Client: The target is glutamate decarboxylase from a Bacillota bacterium.

Target sequence: MWKVIYIAPSIHVAKRLKELLTAEGLLVTERALGGGETVSHGPIELLVPKSEAAEAHEILNRMLCSQAMGVRPRG

Starting minibinder: SVVPFSAAPARFDEDGKAVLIIFDDDMNPVFEVTVKRKDFVLVGEYKEPSAYEVYQVLVDLDGEDYRLTLAEAEDTGFLYLIEAVRLN

In silico complex, binder last:
């Protein structure tokens, strides 16, 4: 059972996030949004096993939201 | 023109507001914006393998108008940014 935890706009972002999440000990896979044959075009779902989904969301919140709140992200 | 933004997963709160932390292609945080459910316009859906309702909303980011396309997961309510277009 796989759960979606992020949708990346490109394969570049998807691979970068997959590497970061894998370093945290999560098993991560990629899937094209809408279930297409290739992940080279359009948005890409990142998925983890259902048993890891809560941990994955906590890690994402810590990595992305806590860091951003410590920085003033106004362009 | 399409810009390569992504966003941390977000959810609407009890007041129908969600805070998006928007990242550039290098995963640097570049904007923080609050979106409101009442401003969402349904534009599509995905049914398989995961189910989403797809919405668009207009936002002002540092004085420029953008159209954001967001997928809302039917099972969890998480919002994911899937496209951003800078409007001229």
């Amino acid at each position: 059972m796989w759960k979606v935890i992020y949708i990346a706009p490109s394969i570049h972002v998807a691979k970068r996030l997959k590497e970061l999440l894998t370093a945290e000990g999560l098993l991560v896979t990629e899937r094209a949004l809408g279930g297409g044959e290739t992940v080279s075009h359009g948005p890409i779902e990142l998925l983890v096993p259902k048993s890891e989904a809560a941990e994955a969301h906590e890690i994402l919140n810590r990595m992305l939201c806590s860091q951003a709140m410590g920085v003033r992200p106004r362009g | 023109s399409v810009v390569p933004f992504s966003a941390a997963p977000a959810r609407f709160d009890e007041d129908g507001k969600a805070v998006l932390i928007i990242f550039d292609d290098d995963m640097n945080p570049v904007f923080e914006v609050t979106v409101k459910r009442k401003d969402f316009v349904l534009v599509g859906e995905y049914k398989e393998p995961s189910a989403y309702e797809v919405y668009q909303v207009l936002v002002d980011l540092d004085g420029e108008d953008y159209r954001l396309t967001l997928a809302e997961a039917e099972d969890t309510g998480f919002l994911y940014l899937i496209e951003a277009v800078r409007l001229n």

Consultant: Every structure and outcome here is a computed prediction, not a measurement.

Client: If F78K goes into the binder, is the complex more or less stable?

Consultant: About equally stable, by prediction, so the starting design remains the current lead. Binder F78, on a strand, rests against the target's helical H57, and lysine hydrogen-bonds to that histidine instead. One kind of contact seems to compensate for the other.

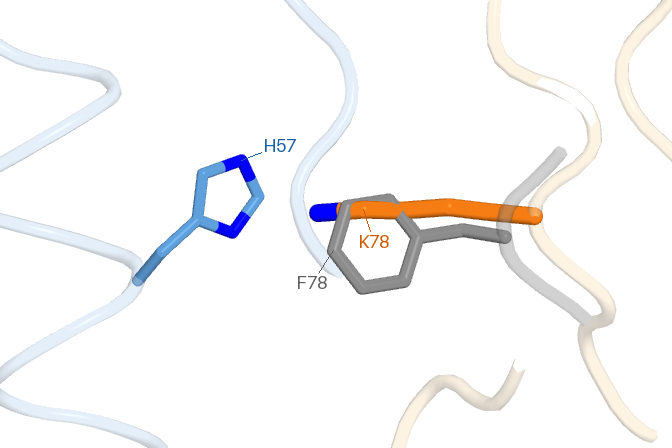
F78K beside target H57, with the old side chain gray, the new one orange and target residues blue. Each close-up shows one of several predicted models, with close polar atoms joined by dashes; the description keeps to bonds found in a majority of the models.

Client: How would you characterise the outcome of A7L/P49R?

Consultant: Predicted binding is essentially unchanged, and neither mutation is kept. Binder loop residue 7 bonds to target Y6 through the backbone, which leucine preserves. In another loop, P49 lies against target R31, G34 and G35; arginine keeps only R31, bringing like charges together. Elsewhere, gains and losses may cancel: binder D25 gains a backbone hydrogen bond to target H12, while binder S6 lets go of Y6.

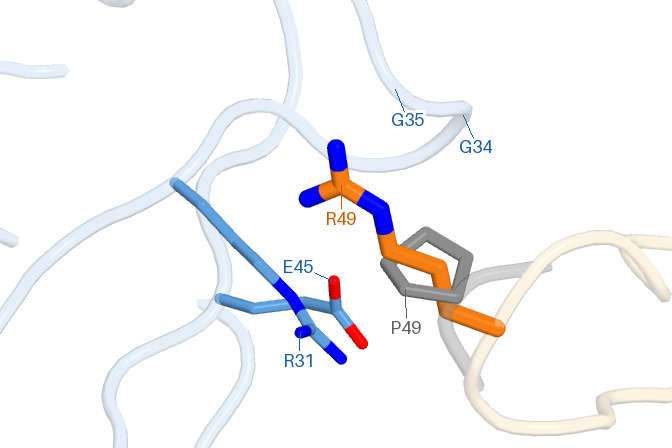
P49R with target R31, G34, G35 and E45.

Client: Does P49S/D62Y do anything to binding at all?

Consultant: Yes, it is predicted to weaken it greatly, and the pair is dropped. Serine replaces the rigid proline next to target R31, G34 and G35, while binder loop residue D62 only grazes target G75 in the lead. The variant has no reliable docking position, so contacts cannot tell us which mutation is responsible.

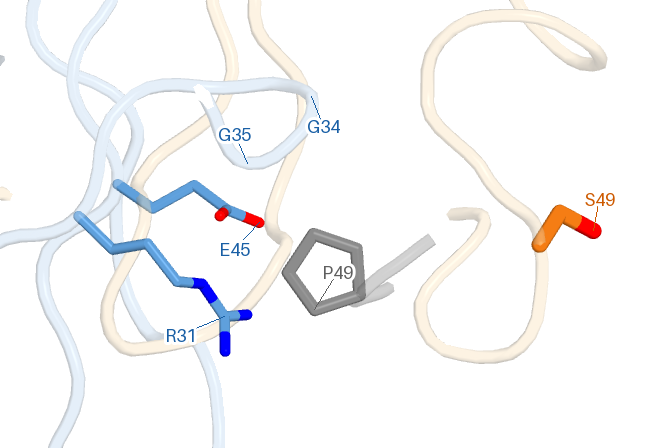
P49S overlaid on the lead's pose, near target R31, G34, G35 and E45.

Client: What's the effect of F31Y/S50K on binding?

Consultant: Neutral, as modelled, so the lead stands. Binder loop residue 50 exchanges a hydrogen bond to target R31 for contact with target V4. On a binder strand, Y31 reaches target P73, whereas phenylalanine has no steady partner. Binder A8 also loses target L64, and the reshuffle brings no clear gain.

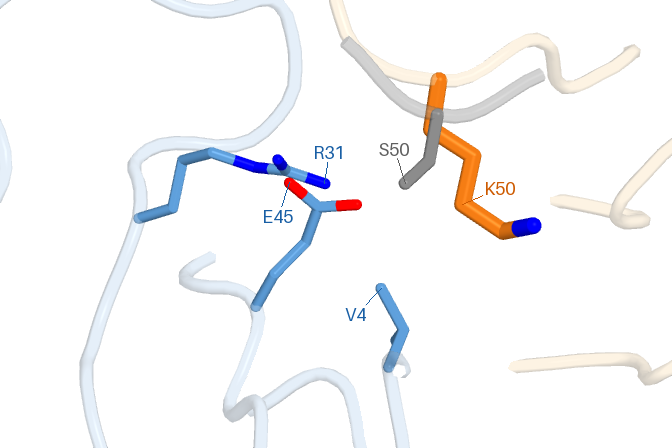
S50K with target V4, R31 and E45.

Client: What does E32R/D62Y do to affinity?

Consultant: It sharply reduces predicted affinity and is not kept. In the lead, binder strand residue E32 has no steady target contact and D62 only brushes G75, yet the variant cannot be placed reliably. D62Y is common to this setback and the earlier one, making it a suspect, though the contacts don't explain why.

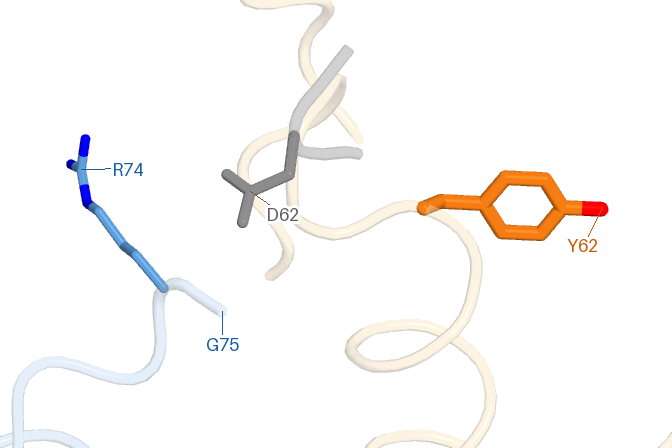
D62Y overlaid on the lead's pose, near target R74 and G75.

Client: Does D26N/M27F improve binding?

Consultant: No, the prediction is roughly neutral, and the lead stays. In this binder loop, N26 hydrogen-bonds to target R16, as D26 does through the backbone. M27 touches target L17, and phenylalanine spreads across V13, R16, L17 and L64. Covering more of these helices is apparently not enough by itself.

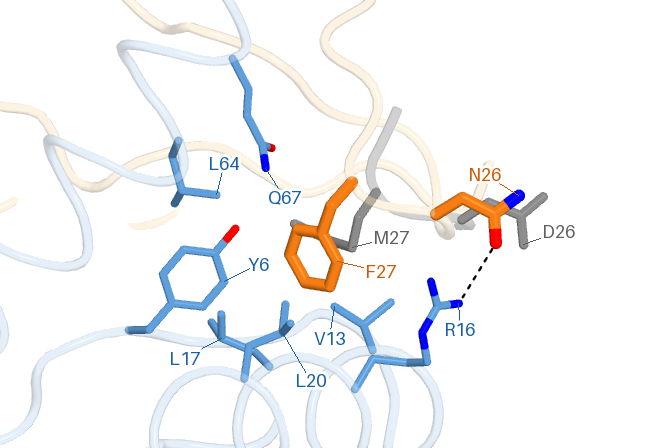
D26N/M27F with target residues including V13, R16, L17 and L64.

Client: With I82V in the binder, is the complex more or less stable?

Consultant: About equally stable in the model, so I82 stays. This strand residue sits against target I7, L33 and P43. Valine is a carbon smaller but reaches the same hydrophobic patch, which probably explains the tolerance.

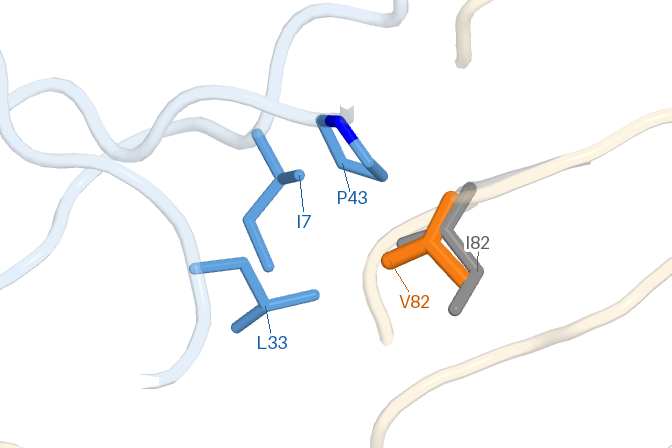
I82V against target I7, L33 and P43.

Client: Characterise the binding outcome of I82M.

Consultant: Binding is computed to be about unchanged, and the mutation is left out. Methionine keeps target L33 and P43 but loses I7. Together with valine, it suggests that this position accepts several nonpolar shapes.

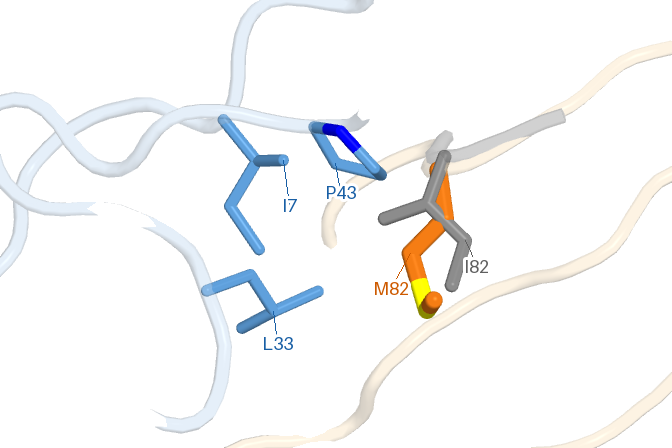
I82M against target I7, L33 and P43.

Client: Does F23L/V30I do anything to binding?

Consultant: Yes, it strengthens predicted binding, and this becomes the current lead. Both are binder strand positions. L23 keeps the ring's contact with target L64, while I30 has no steady partner where valine skims target R74. Nearby, binder D25 gains a backbone hydrogen bond to target H12 and binder M27 reaches target V13, although binder S6 loses target Y6. The smaller leucine may let the neighbouring loop settle against the helix, but neither mutation is tested alone.

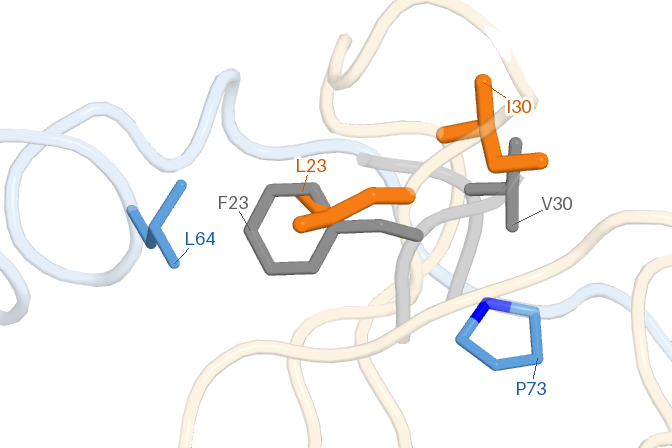
F23L/V30I with target L64 and P73.

Client: What's the effect of E32L/D62L?

Consultant: Negative, and strongly so in the prediction; the lead is retained. Binder E32 now forms a salt bridge with target R72, which leucine cannot make, while D62 has no steady target partner. No dependable binding arrangement emerges. Since each replacement of D62 accompanies a large loss, the aspartate may support the binder's own loop, but it never changes alone.

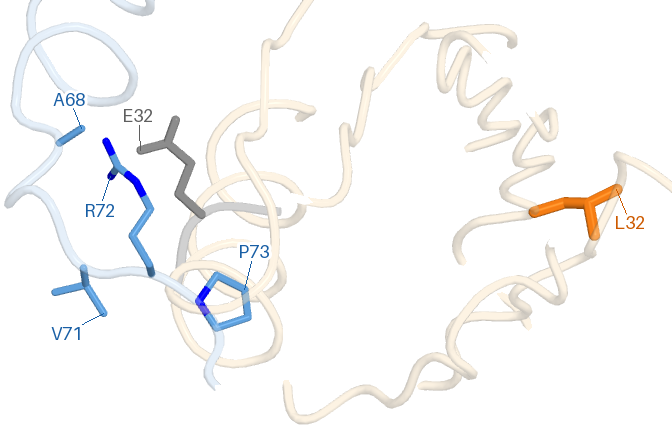
E32L overlaid on the lead's pose, near target A68, V71, R72 and P73.

Client: What does S6A/E32R do to affinity for the target?

Consultant: It raises expected affinity, and both mutations join the current lead. In the binder's opening loop, A6 touches target P9 and V13 just as serine does, and shedding the hydroxyl may suit those nonpolar neighbours. R32 gives up the salt bridge to target R72 and only brushes A68. The credit cannot be divided, but that bridge appears dispensable, and suspicion for the E32R/D62Y loss shifts further toward D62Y.

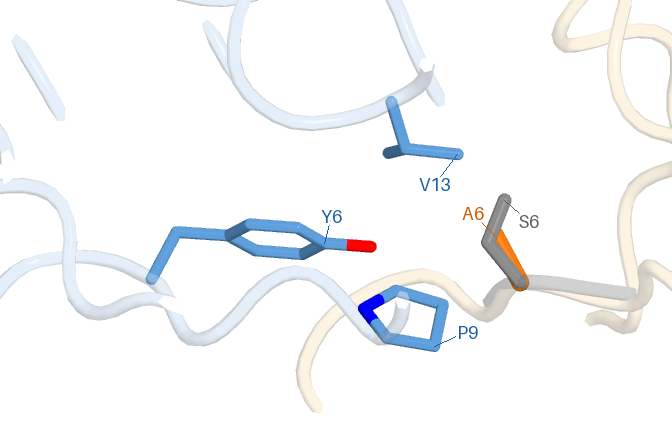
S6A with target Y6, P9 and V13.

Client: Does A7S/P9K improve binding to the target?

Consultant: No, it makes modelled binding worse, so it is discarded. Binder S7 preserves the backbone bond to target Y6. In the same loop, P9 rests on Y6, whereas lysine leaves it to touch and hydrogen-bond target H57. Binder I82 also loses target L33. Losing proline's rigidity and its fit against the aromatic ring is a plausible cause, though A7S may contribute.

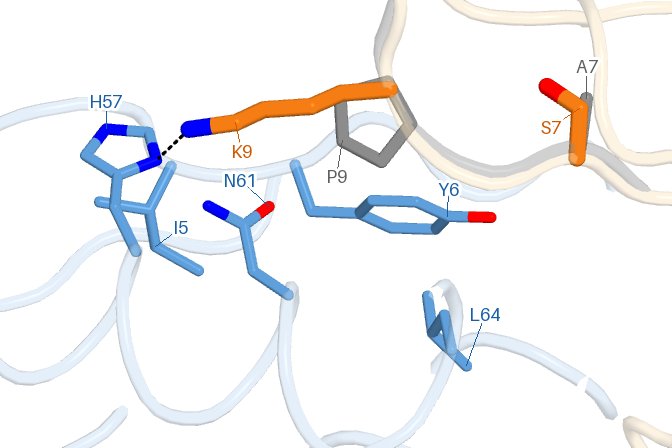
A7S/P9K with target I5, Y6, H57, N61 and L64.

Client: If Y46H/L81F goes in, is the complex more or less stable?

Consultant: Far less stable, by prediction, and the lead holds. Both sit on binder strands: Y46 covers target L33 and G34, while L81 hardly reaches target I7 and P9. Histidine may cover that target loop less well, or phenylalanine may crowd the binder's fold. With no trustworthy placement of the variant, both remain guesses.

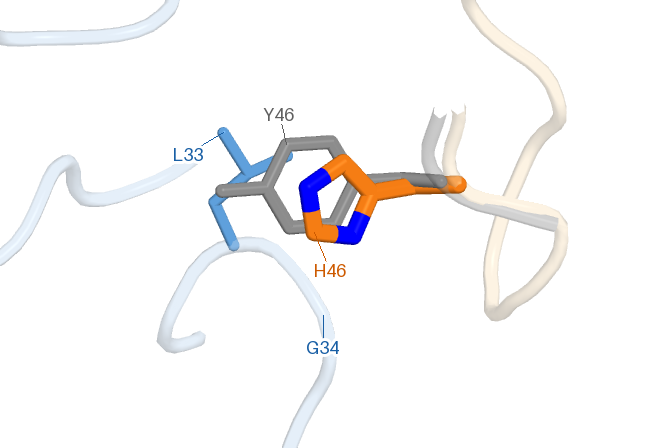
Y46H overlaid on the lead's pose, near target L33 and G34.

Client: How would you characterise the outcome of M27L?

Consultant: Improved binding is predicted, making this the current lead. Binder M27 contacts target V13, R16 and L17; leucine keeps R16 and L17 and exchanges V13 for L64. Here the mutation stands alone and earns the credit. Its compact, branched shape probably fits well between L17 and L64. Phenylalanine also reaches both, without benefit alongside D26N on an earlier lead, so fit seems to matter more than reach.

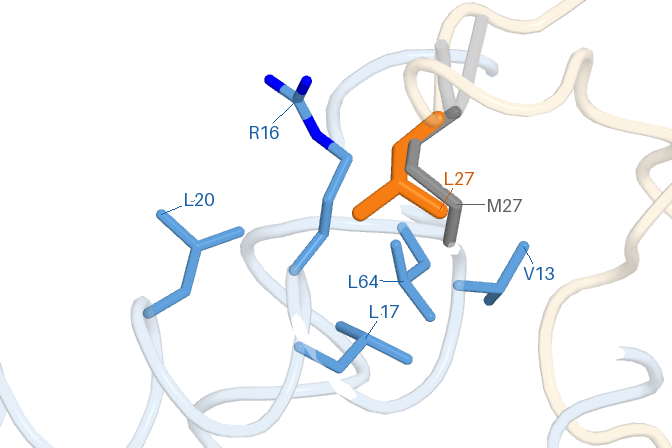
M27L among target V13, R16, L17, L20 and L64.

Client: Does D25R/R32F do anything to binding at all?

Consultant: Not really, it's neutral in the model and isn't carried forward. Binder loop residue 25 keeps its contact and backbone bond with target H12 despite the charge reversal. Binder R32 now lies near the similarly charged target R72, and phenylalanine leans on A68 instead. Removing that possible repulsion brings no evident reward.

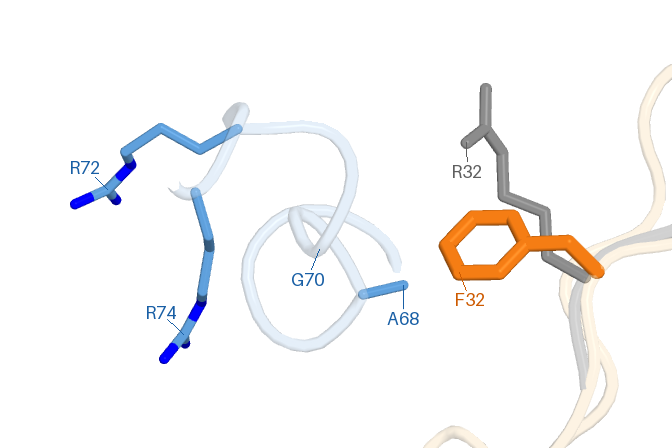
R32F with target A68, G70, R72 and R74.

Client: What's the effect of L23A/L27Q?

Consultant: Negative, with a large predicted loss, so both leucines stay. Binder A23 no longer reaches target L64, and the polar Q27 retains R16 but loses L17 and L64. Binder D25 also stops resting against target H12, and binder D26 loses the salt bridge it makes to R16 in the lead. Stripping hydrophobic cover from the helices is the likely cause, though each mutation's share is unknown.

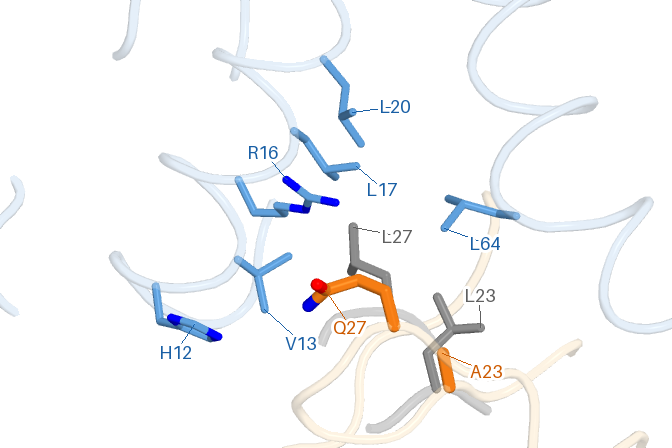
L23A/L27Q with target H12, V13, R16, L17, L20 and L64.

Client: What does P29D/E48D do to affinity?

Consultant: It leaves predicted affinity about where it is, and the lead is unchanged. Binder P29 lies against target Q67 and A68, contacts that aspartate gives up. Binder residue 48 only skims target G34 and G35 with either acid. Both loop positions appear peripheral.

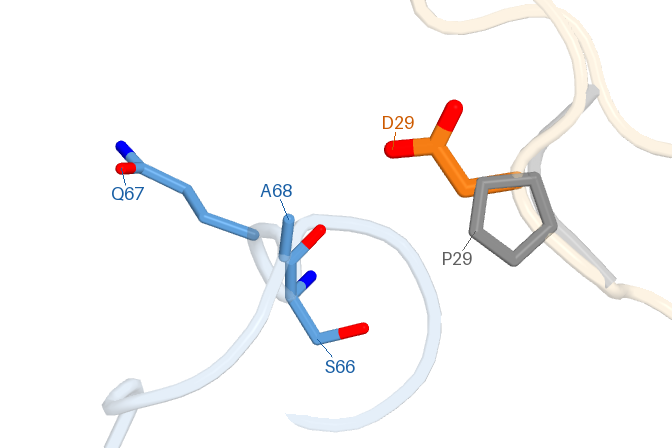
P29D with target S66, Q67 and A68.

Client: Does D26E improve binding?

Consultant: No, it's computed to be roughly neutral, so D26 stays. The longer glutamate keeps the charge but loses the salt bridge to target R16, only grazing it and H12. That bridge probably contributes little, as is common when water competes for surface charges.

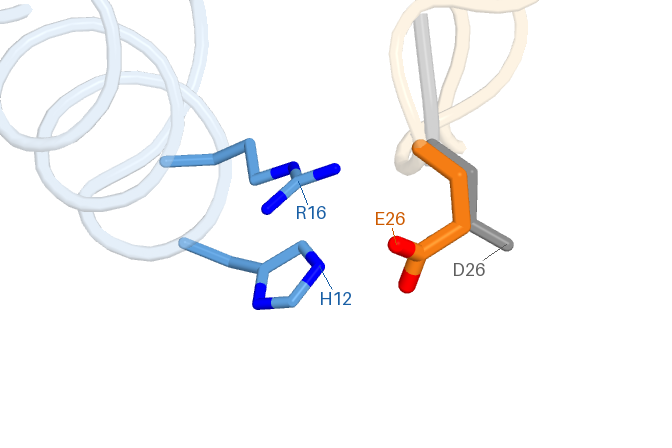
D26E with target H12 and R16.

Client: Which design comes out best overall?

Consultant: The one carrying S6A/F23L/M27L/V30I/E32R. It is predicted to bind far better than the start, with a confidently modelled interface.

Its sequence: SVVPFAAAPARFDEDGKAVLIILDDDLNPIFRVTVKRKDFVLVGEYKEPSAYEVYQVLVDLDGEDYRLTLAEAEDTGFLYLIEAVRLN

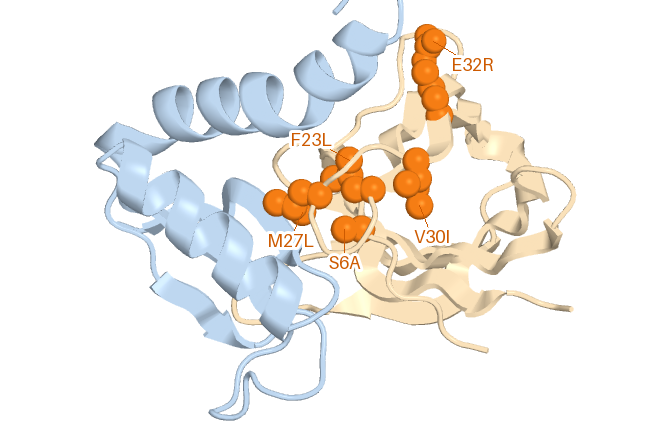
The final complex, with the target pale blue, the binder pale orange and side chains that differ from the start as orange spheres.

Client: What does this target want from a binder?

Consultant: The predictions favor medium-sized hydrophobic side chains against the target's helices: binder L23 on L64, and binder L27 on R16, L17 and L64. Leucine at 27 has the clearest support. In the binder's opening loop, they favor a small nonpolar A6 beside target P9 and V13, with a backbone bond from position 7 and a proline at 9 both engaging target Y6.

Aromatic and aliphatic residues cover the target's strands and adjoining loops. Binder Y46 meets L33 and G34, and binder I82 meets I7, L33 and P43, with valine or methionine doing about as well. Binder Y52 and Y80 both lie on target I7, and Y52 hydrogen-bonds to target E45, but neither is varied, so their importance rests on contacts alone. Binder positions 25, 26, 29, 32, 50 and 78 look more permissive, and the salt bridges appear optional.

The predictions argue against shrinking 23 while making 27 polar, against A7S/P9K and Y46H/L81F, and against replacing binder D62 with a bulky, uncharged residue. Each warning comes from paired mutations, so the blame on any single position remains an inference.